# Tuning a nanobody against a four-helix bundle

The target is a four-helix bundle protein from Nostocales, or possibly one domain of it. Its site spans an acidic loop and helical surfaces that mix hydrophobic and charged side chains.

Target sequence: MKEYSIQLYRDLKVWQEAMDLAENVYKITKSFPEETYDITSQIRHIAISVAAKIAEGYGRRIRGEYIQLLYVAQGYLKELETYLLLAIKLELESLQTINSVLNECESVGKLLFLLISTLENKTY

Starting nanobody: QVQLQESGGGLVQAGGSLRLSCVASGRLYSNDILVWFRQAPGKERKFVAAIVRGTLLYAESVKGRFTISRDNAKNTVHLQMNSLKPEDTAVYYCHSYSPDANKYYWGKGTQVTVSS

Predicted complex (target, then binder):
Amino acid sequence: MKEYSIQLYRDLKVWQEAMDLAENVYKITKSFPEETYDITSQIRHIAISVAAKIAEGYGRRIRGEYIQLLYVAQGYLKELETYLLLAIKLELESLQTINSVLNECESVGKLLFLLISTLENKTY
Amino acid sequence: QVQLQESGGGLVQAGGSLRLSCVASGRLYSNDILVWFRQAPGKERKFVAAIVRGTLLYAESVKGRFTISRDNAKNTVHLQMNSLKPEDTAVYYCHSYSPDANKYYWGKGTQVTVSS
Repeated sequence: MKEYSIQLYRDLKVWQEAMDLAENVYKITKSFPEETYDITSQIRHIAISVAAKIAEGYGRRIRGEYIQLLYVAQGYLKELETYLLLAIKLELESLQTINSVLNECESVGKLLFLLISTLENKTY
Repeated sequence: QVQLQESGGGLVQAGGSLRLSCVASGRLYSNDILVWFRQAPGKERKFVAAIVRGTLLYAESVKGRFTISRDNAKNTVHLQMNSLKPEDTAVYYCHSYSPDANKYYWGKGTQVTVSS
């Protein structure tokens, strides 16, 4: 007998990559100086919120609610990209390291767009 | 094109307050990143405060004493500086970054001097 519907969202590639992204954001922000802790705290919260909203959306029975939460996740992803660009401007991390994380944001974004498009097109 | 102009600097005794303003000649959009930096003589420019998509961020050295805000109707960014310390003495610069256009703008700076 299966006990775990929760594990089904863990099978989503977009969720798996969002979790990897959050881990990498945590790793690169370890080097941020204490002076900019507000930025460190905010960027880490935003990064995990992408994965959290994907998981929350998956748990909704109504497709419209699922899609809405995926748009919220997309919003968090764009905000994360913004903070990564700010980190470059503030010289908190090298351009090479930040670009690697931005590429992960792009990959998650493509998967998120595909999932949203698939769900919207099923209404036919 | 955006031009930024700071004002409100001056000489103040420690413990005092100043309110800096930054007026933009072009439109500031809601997605723009708005930052105050400061540069003490002979030092690197340092982060003070930012507005990022409505979120307010502060350097730890100014947290609880400074407040950043924006007035979209007047196209203005403010920095309210309370409980000023001699260590706050610097030229304060207003900066904006428009991520969608990949454009950066800097003000010319305003001097803040805090005497003991």

Residues are numbered sequentially along each chain, not by an antibody scheme. All structures and outcomes here were predicted by computer, and none was measured.

At the start, the binder's CDR2 and neighbouring framework lay against target Glu35, Asp38 and Tyr83. Framework phenylalanines covered target Ile39 and Leu90, while CDR1 and CDR3 reached the helix running from Thr82 to Lys89.

## Trial 1: His95 to Asp

With His95 to Asp, the predicted association with the target improved. This CDR3 histidine had only grazed target Lys89, whereas aspartate packed against it and formed a salt bridge. A slimmer polar side chain probably suited the lysine better, perhaps helped by its charge. The mutation was kept.

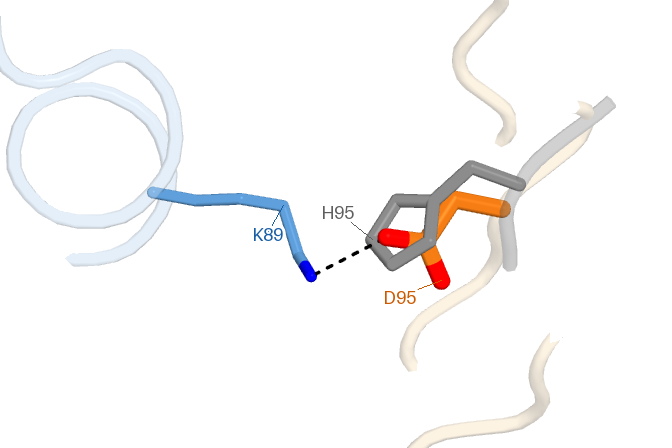
His95 to Asp beside target Lys89, with the old side chain gray, the new one orange and target residues blue. Throughout, dashed lines are the polar contacts of just the one model drawn; some don't hold up in repeat predictions, and the text doesn't count them.

## Trial 2: Thr55 to Ile

The Thr55 to Ile form was predicted to grip the target far less tightly and was discarded. In CDR2, threonine had brushed target Gln42 and Tyr83, and the mutant found no reliable placement. Replacing a hydroxyl with hydrocarbon may have been costly in these polar surroundings.

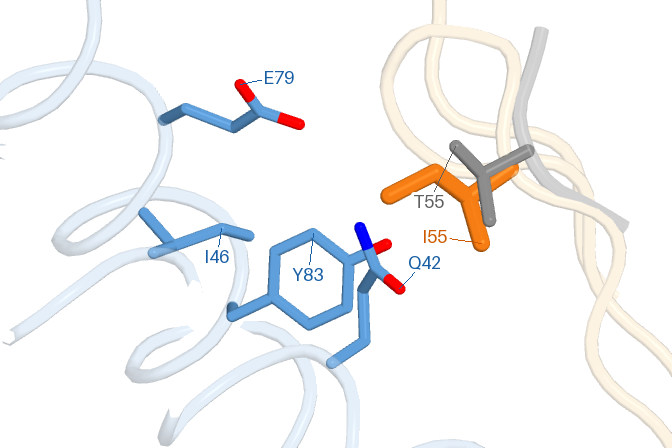
Thr55 to Ile, overlaid on the earlier pose, with target Gln42, Ile46, Glu79 and Tyr83.

## Trial 3: Thr55 to Asn, Tyr58 to Leu, Asp95 to Gly

Predicted affinity worsened sharply with Thr55 to Asn, Tyr58 to Leu and Asp95 to Gly, so all were dropped. No dependable binding arrangement emerged. Glycine could not supply the salt bridge to target Lys89, but the two simultaneous CDR2 changes prevented assigning blame.

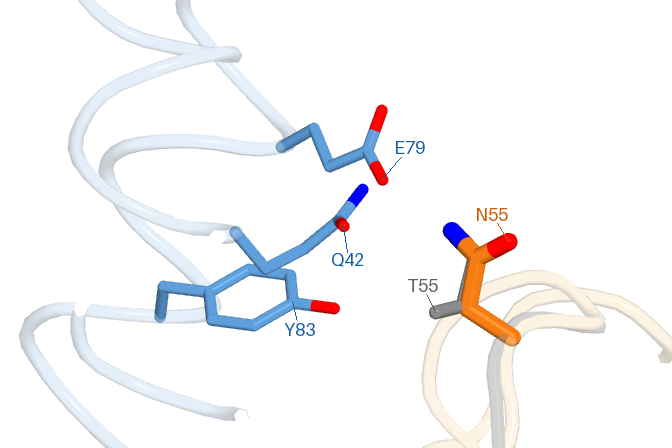
Thr55 to Asn, overlaid on the earlier pose, with target Gln42, Glu79 and Tyr83.

## Trial 4: Ile33 to Trp, Asp95 to Pro, Pro99 to Ala

Ile33 to Trp, Asp95 to Pro and Pro99 to Ala were expected to weaken the complex greatly and were set aside. The binder's position became uncertain. Tryptophan may have crowded target Thr82, where the CDR1 isoleucine had rested, or moving a proline may have reshaped CDR3.

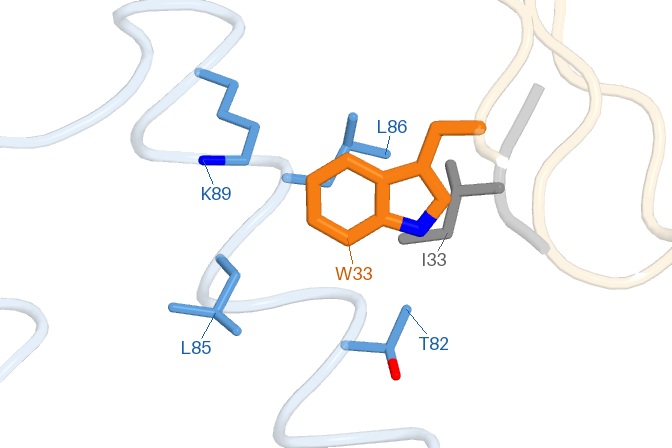
Ile33 to Trp with target Thr82, Leu85, Leu86 and Lys89.

## Trial 5: Val52 to Phe

On this prediction, Val52 to Phe made binding much weaker, so valine stayed. This CDR2 residue had nestled against target Tyr83, and the mutant could not be placed with confidence. Both side chains are hydrophobic, which suggested that the ring was too bulky.

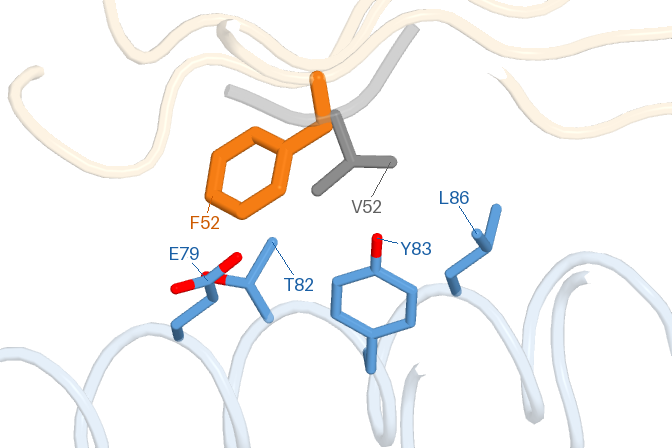
Val52 to Phe, overlaid on the earlier pose, with target Glu79, Thr82, Tyr83 and Leu86.

## Trial 6: Tyr97 to Trp

With Tyr97 to Trp, the modelled association improved. The CDR3 tyrosine had packed on target Leu85, while tryptophan also reached Leu86 and Lys89. Its broader ring probably covered more of the leucines and the lysine's hydrocarbon stem. The best design so far now carried Asp95 and Trp97.

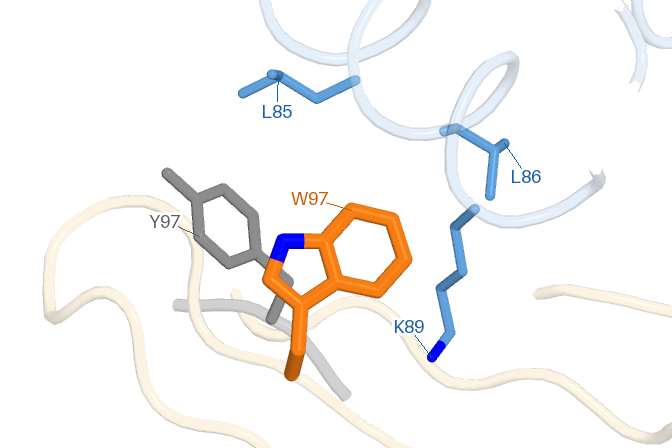
Tyr97 to Trp with target Leu85, Leu86 and Lys89.

## Trial 7: Thr55 to Ile

The Thr55 to Ile form, now including Trp97, was predicted to hold the target far less tightly and was rejected. Threonine's light contacts with target Gln42 and Tyr83 again gave way to an uncertain placement. Better CDR3 packing did not compensate.

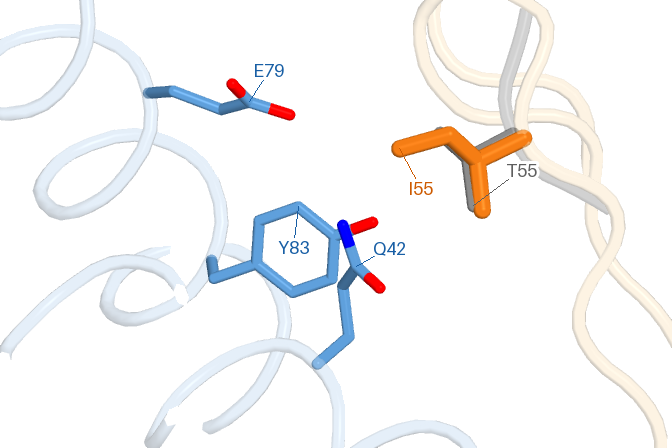
Thr55 to Ile, overlaid on the earlier pose, with target Gln42, Glu79 and Tyr83.

## Trial 8: Pro99 to Ser, Lys103 to Glu, Tyr104 to Ser

Predicted affinity was roughly maintained with Pro99 to Ser, Lys103 to Glu and Tyr104 to Ser, and none was adopted. Only faint contacts disappeared: binder Pro99 with target Thr82, and binder Tyr104 with target Lys89. These CDR3 positions seemed peripheral.

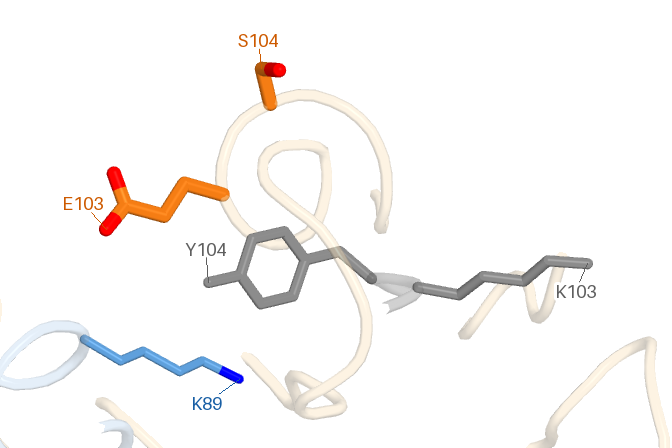
Tyr104 to Ser and Lys103 to Glu near target Lys89, with the old binder overlaid on the new pose.

## Trial 9: Leu56 to Thr

Leu56 to Thr was expected to leave the complex about as stable, and leucine was retained. Both side chains only skimmed target Asp38, so this CDR2 position probably had little packing to lose.

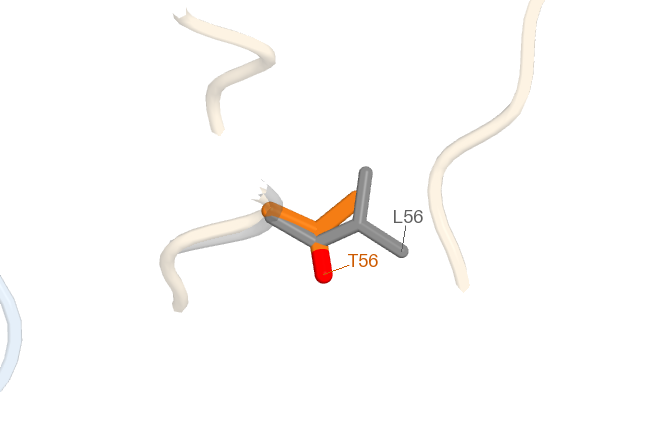
Leu56 to Thr, with no target residue close enough to draw.

## Trial 10: Tyr29 to Arg, Asp95 to His, Trp97 to Tyr

Tyr29 to Arg, Asp95 to His and Trp97 to Tyr made predicted binding much weaker and were discarded. Binder His95 and Phe37 lost contact with target Lys89, and Tyr97 kept the lysine but neither leucine. Undoing both earlier gains was a plausible cause, although CDR1 Arg29, with no steady contact, could have acted indirectly.

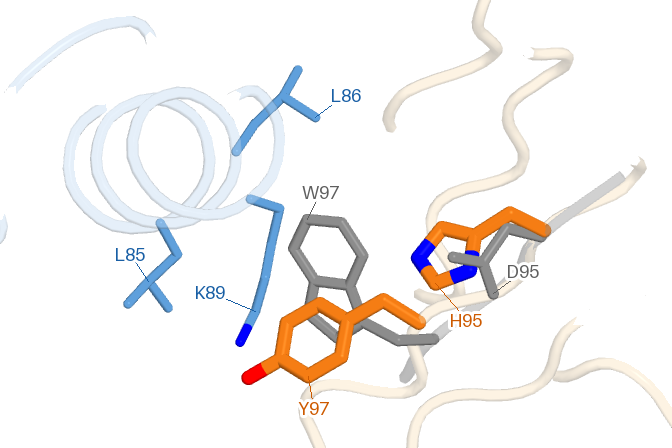
Trp97 to Tyr and Asp95 to His with target Leu85, Leu86 and Lys89.

## Trial 11: Ala59 to Leu

With Ala59 to Leu, the predicted association deteriorated, so alanine stayed. Both CDR2 side chains packed on target Glu35, but binder Ser61 lost its backbone and side-chain hydrogen bonds to that glutamate. The larger leucine probably disturbed the local fit, and a new salt bridge from binder Lys46 to Glu35 did not repay the loss.

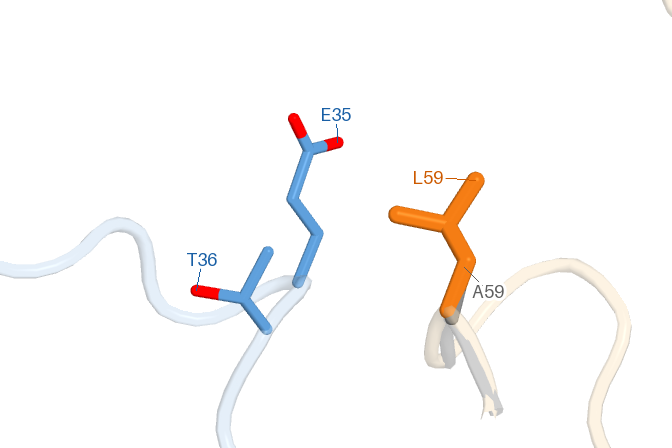
Ala59 to Leu with target Glu35 and Thr36.

## Trial 12: Lys103 to Glu

The Lys103 to Glu form was predicted to grip about as tightly and was not taken forward. Neither residue touched the target consistently, which likely explained why reversing the charge mattered so little.

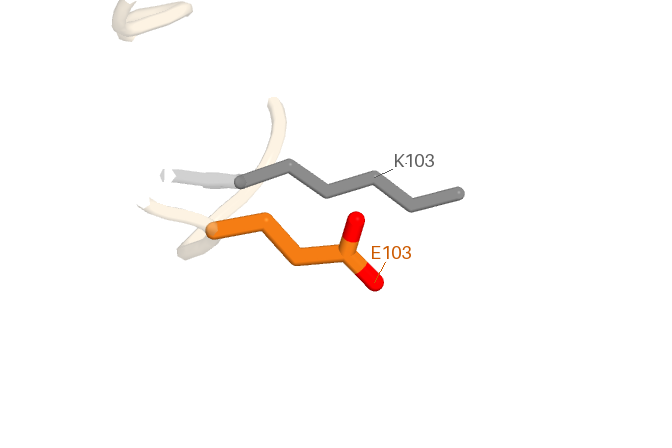
Lys103 to Glu, with no target residue near enough to show.

## Trial 13: Tyr58 to Phe

Computed affinity held about level with Tyr58 to Phe, and tyrosine remained. This binder residue hydrogen-bonded to target Asp38 through its backbone, so the bond survived removal of the side-chain hydroxyl.

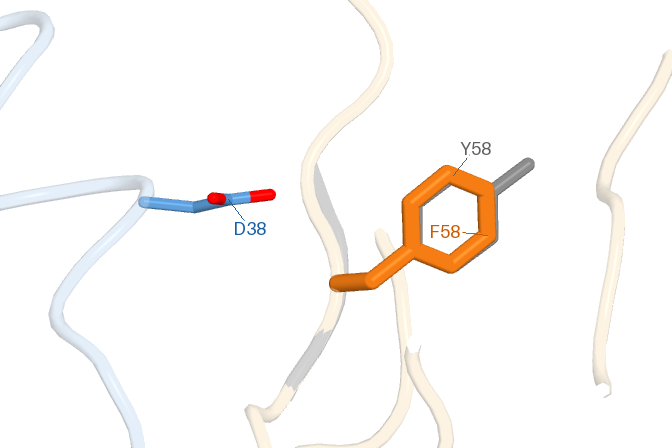
Tyr58 to Phe with target Asp38.

## Trial 14: Asp95 to His, Trp97 to Tyr, Tyr104 to Glu

Asp95 to His, Trp97 to Tyr and Tyr104 to Glu were expected to weaken the complex and were dropped. The binder adopted a different pose, with CDR3 trading target Leu85, Leu86 and Lys89 for target Leu95, Gln96 and Asn99. Hydrogen bonds from binder Glu104 to the target backbone apparently could not replace the former contacts.

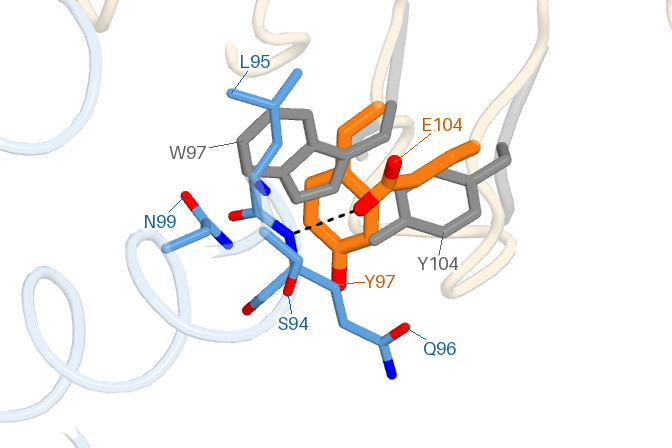
Trp97 to Tyr and Tyr104 to Glu near target Ser94, Leu95, Gln96 and Asn99, with the old binder overlaid on the new pose.

## Trial 15: Ile33 to Phe, Thr55 to Arg, Tyr58 to Leu

On this prediction, Ile33 to Phe, Thr55 to Arg and Tyr58 to Leu made binding weaker, and none was kept. Yet Phe33 added packing on target Leu86, Arg55 gained a hydrogen bond to target Gln42 and a salt bridge to Glu79, and Leu58 preserved the backbone bond to Asp38. The contacts did not explain the decline.

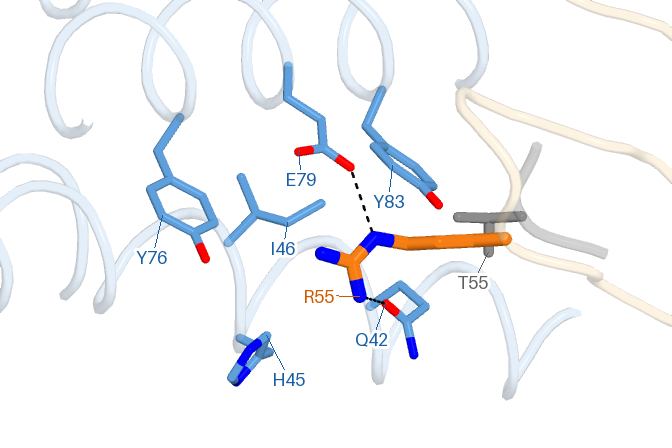
Thr55 to Arg with target Gln42, His45, Ile46, Tyr76, Glu79 and Tyr83.

## Trial 16: Val52 to Tyr, Leu57 to Val, Trp97 to Ile

With Val52 to Tyr, Leu57 to Val and Trp97 to Ile, the modelled association deteriorated badly, and the variant was abandoned. No convincing pose remained. Crowding at target Tyr83 was plausible, as with Phe52, but so was lost packing from shrinking binder Leu57, against Asp38 and Tyr83, or Trp97.

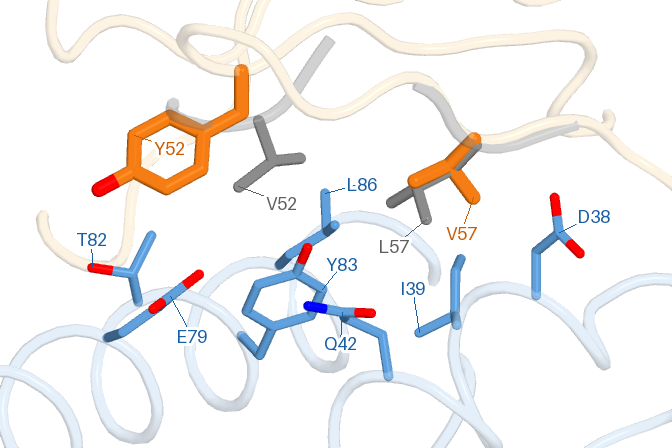
Leu57 to Val and Val52 to Tyr, overlaid on the earlier pose, with target Asp38, Ile39, Gln42, Glu79, Thr82, Tyr83 and Leu86.

## Trial 17: Asp95 to Gln, Asp100 to Glu, Tyr104 to Ser

The form carrying Asp95 to Gln, Asp100 to Glu and Tyr104 to Ser was predicted to grip more tightly and became the best design so far. Gln95 and Ser104 only grazed target Lys89, Glu100 made no steady contact, and binder Phe37 stopped packing on the lysine. These contacts left the gain unexplained, and no single mutation could take credit, but the Lys89 salt bridge was evidently dispensable.

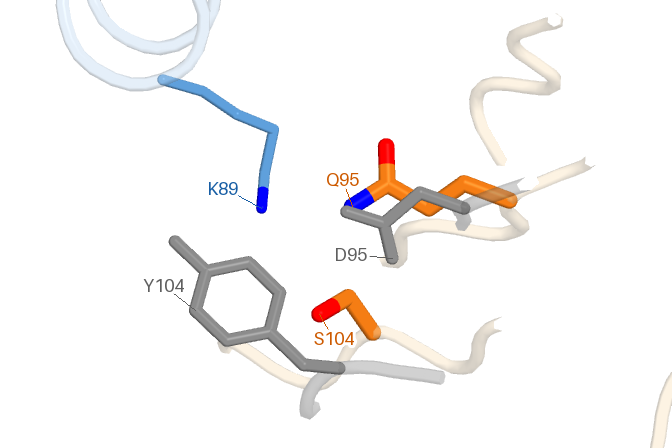
Asp95 to Gln and Tyr104 to Ser with target Lys89.

## Trial 18: Trp97 to Ile

Predicted affinity fell steeply with Trp97 to Ile, so tryptophan stayed. Its ring had spanned target Leu85, Leu86 and Lys89, and without it the binder had no well-defined placement. Hydrophobicity alone seemed insufficient without a broad, flat surface.

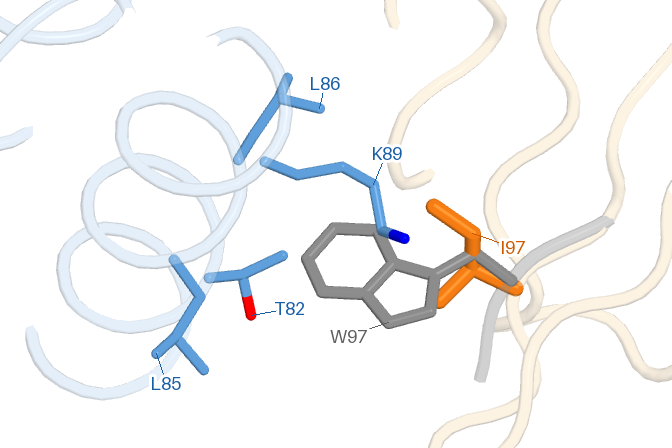
Trp97 to Ile, overlaid on the earlier pose, with target Thr82, Leu85, Leu86 and Lys89.

## The resulting design

The best design overall came from trial 17, carrying His95 to Gln, Tyr97 to Trp, Asp100 to Glu and Tyr104 to Ser relative to the start. Its predicted binding was far better than the starting nanobody's, with moderate confidence in the interface.

Final sequence: QVQLQESGGGLVQAGGSLRLSCVASGRLYSNDILVWFRQAPGKERKFVAAIVRGTLLYAESVKGRFTISRDNAKNTVHLQMNSLKPEDTAVYYCQSWSPEANKSYWGKGTQVTVSS

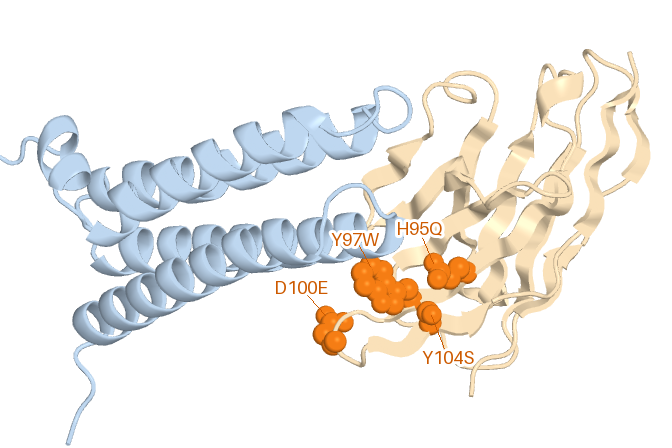
The final complex, with the target pale blue, the binder pale orange and side chains that differ from the start as orange spheres.

## What this target wants

The predictions favored a broad aromatic ring at binder position 97, with tryptophan covering target Leu85, Leu86 and Lys89. Nearby, they favored a polar side chain, aspartate or glutamine, at 95, with no strict need for charge. Binder Phe37 and Phe47, never varied, covered target Leu90, and Phe47 also met Ile39.

In CDR2, they favored keeping compact side chains: Val52, alongside Leu57, against target Tyr83, polar Thr55 against Gln42, and Ala59 against Glu35. The final model also held target Glu35 through hydrogen bonds from binder Glu60 and Ser61, and target Asp38 through the Tyr58 backbone and a Lys63 salt bridge. Binder positions 56 and 103 tolerated the changes tried, as did removing the hydroxyl at 58.

The predictions argued against an aromatic ring at 52, isoleucine at 55 or 97, and extra bulk at 59. They also cautioned against assuming that an added salt bridge means a better design.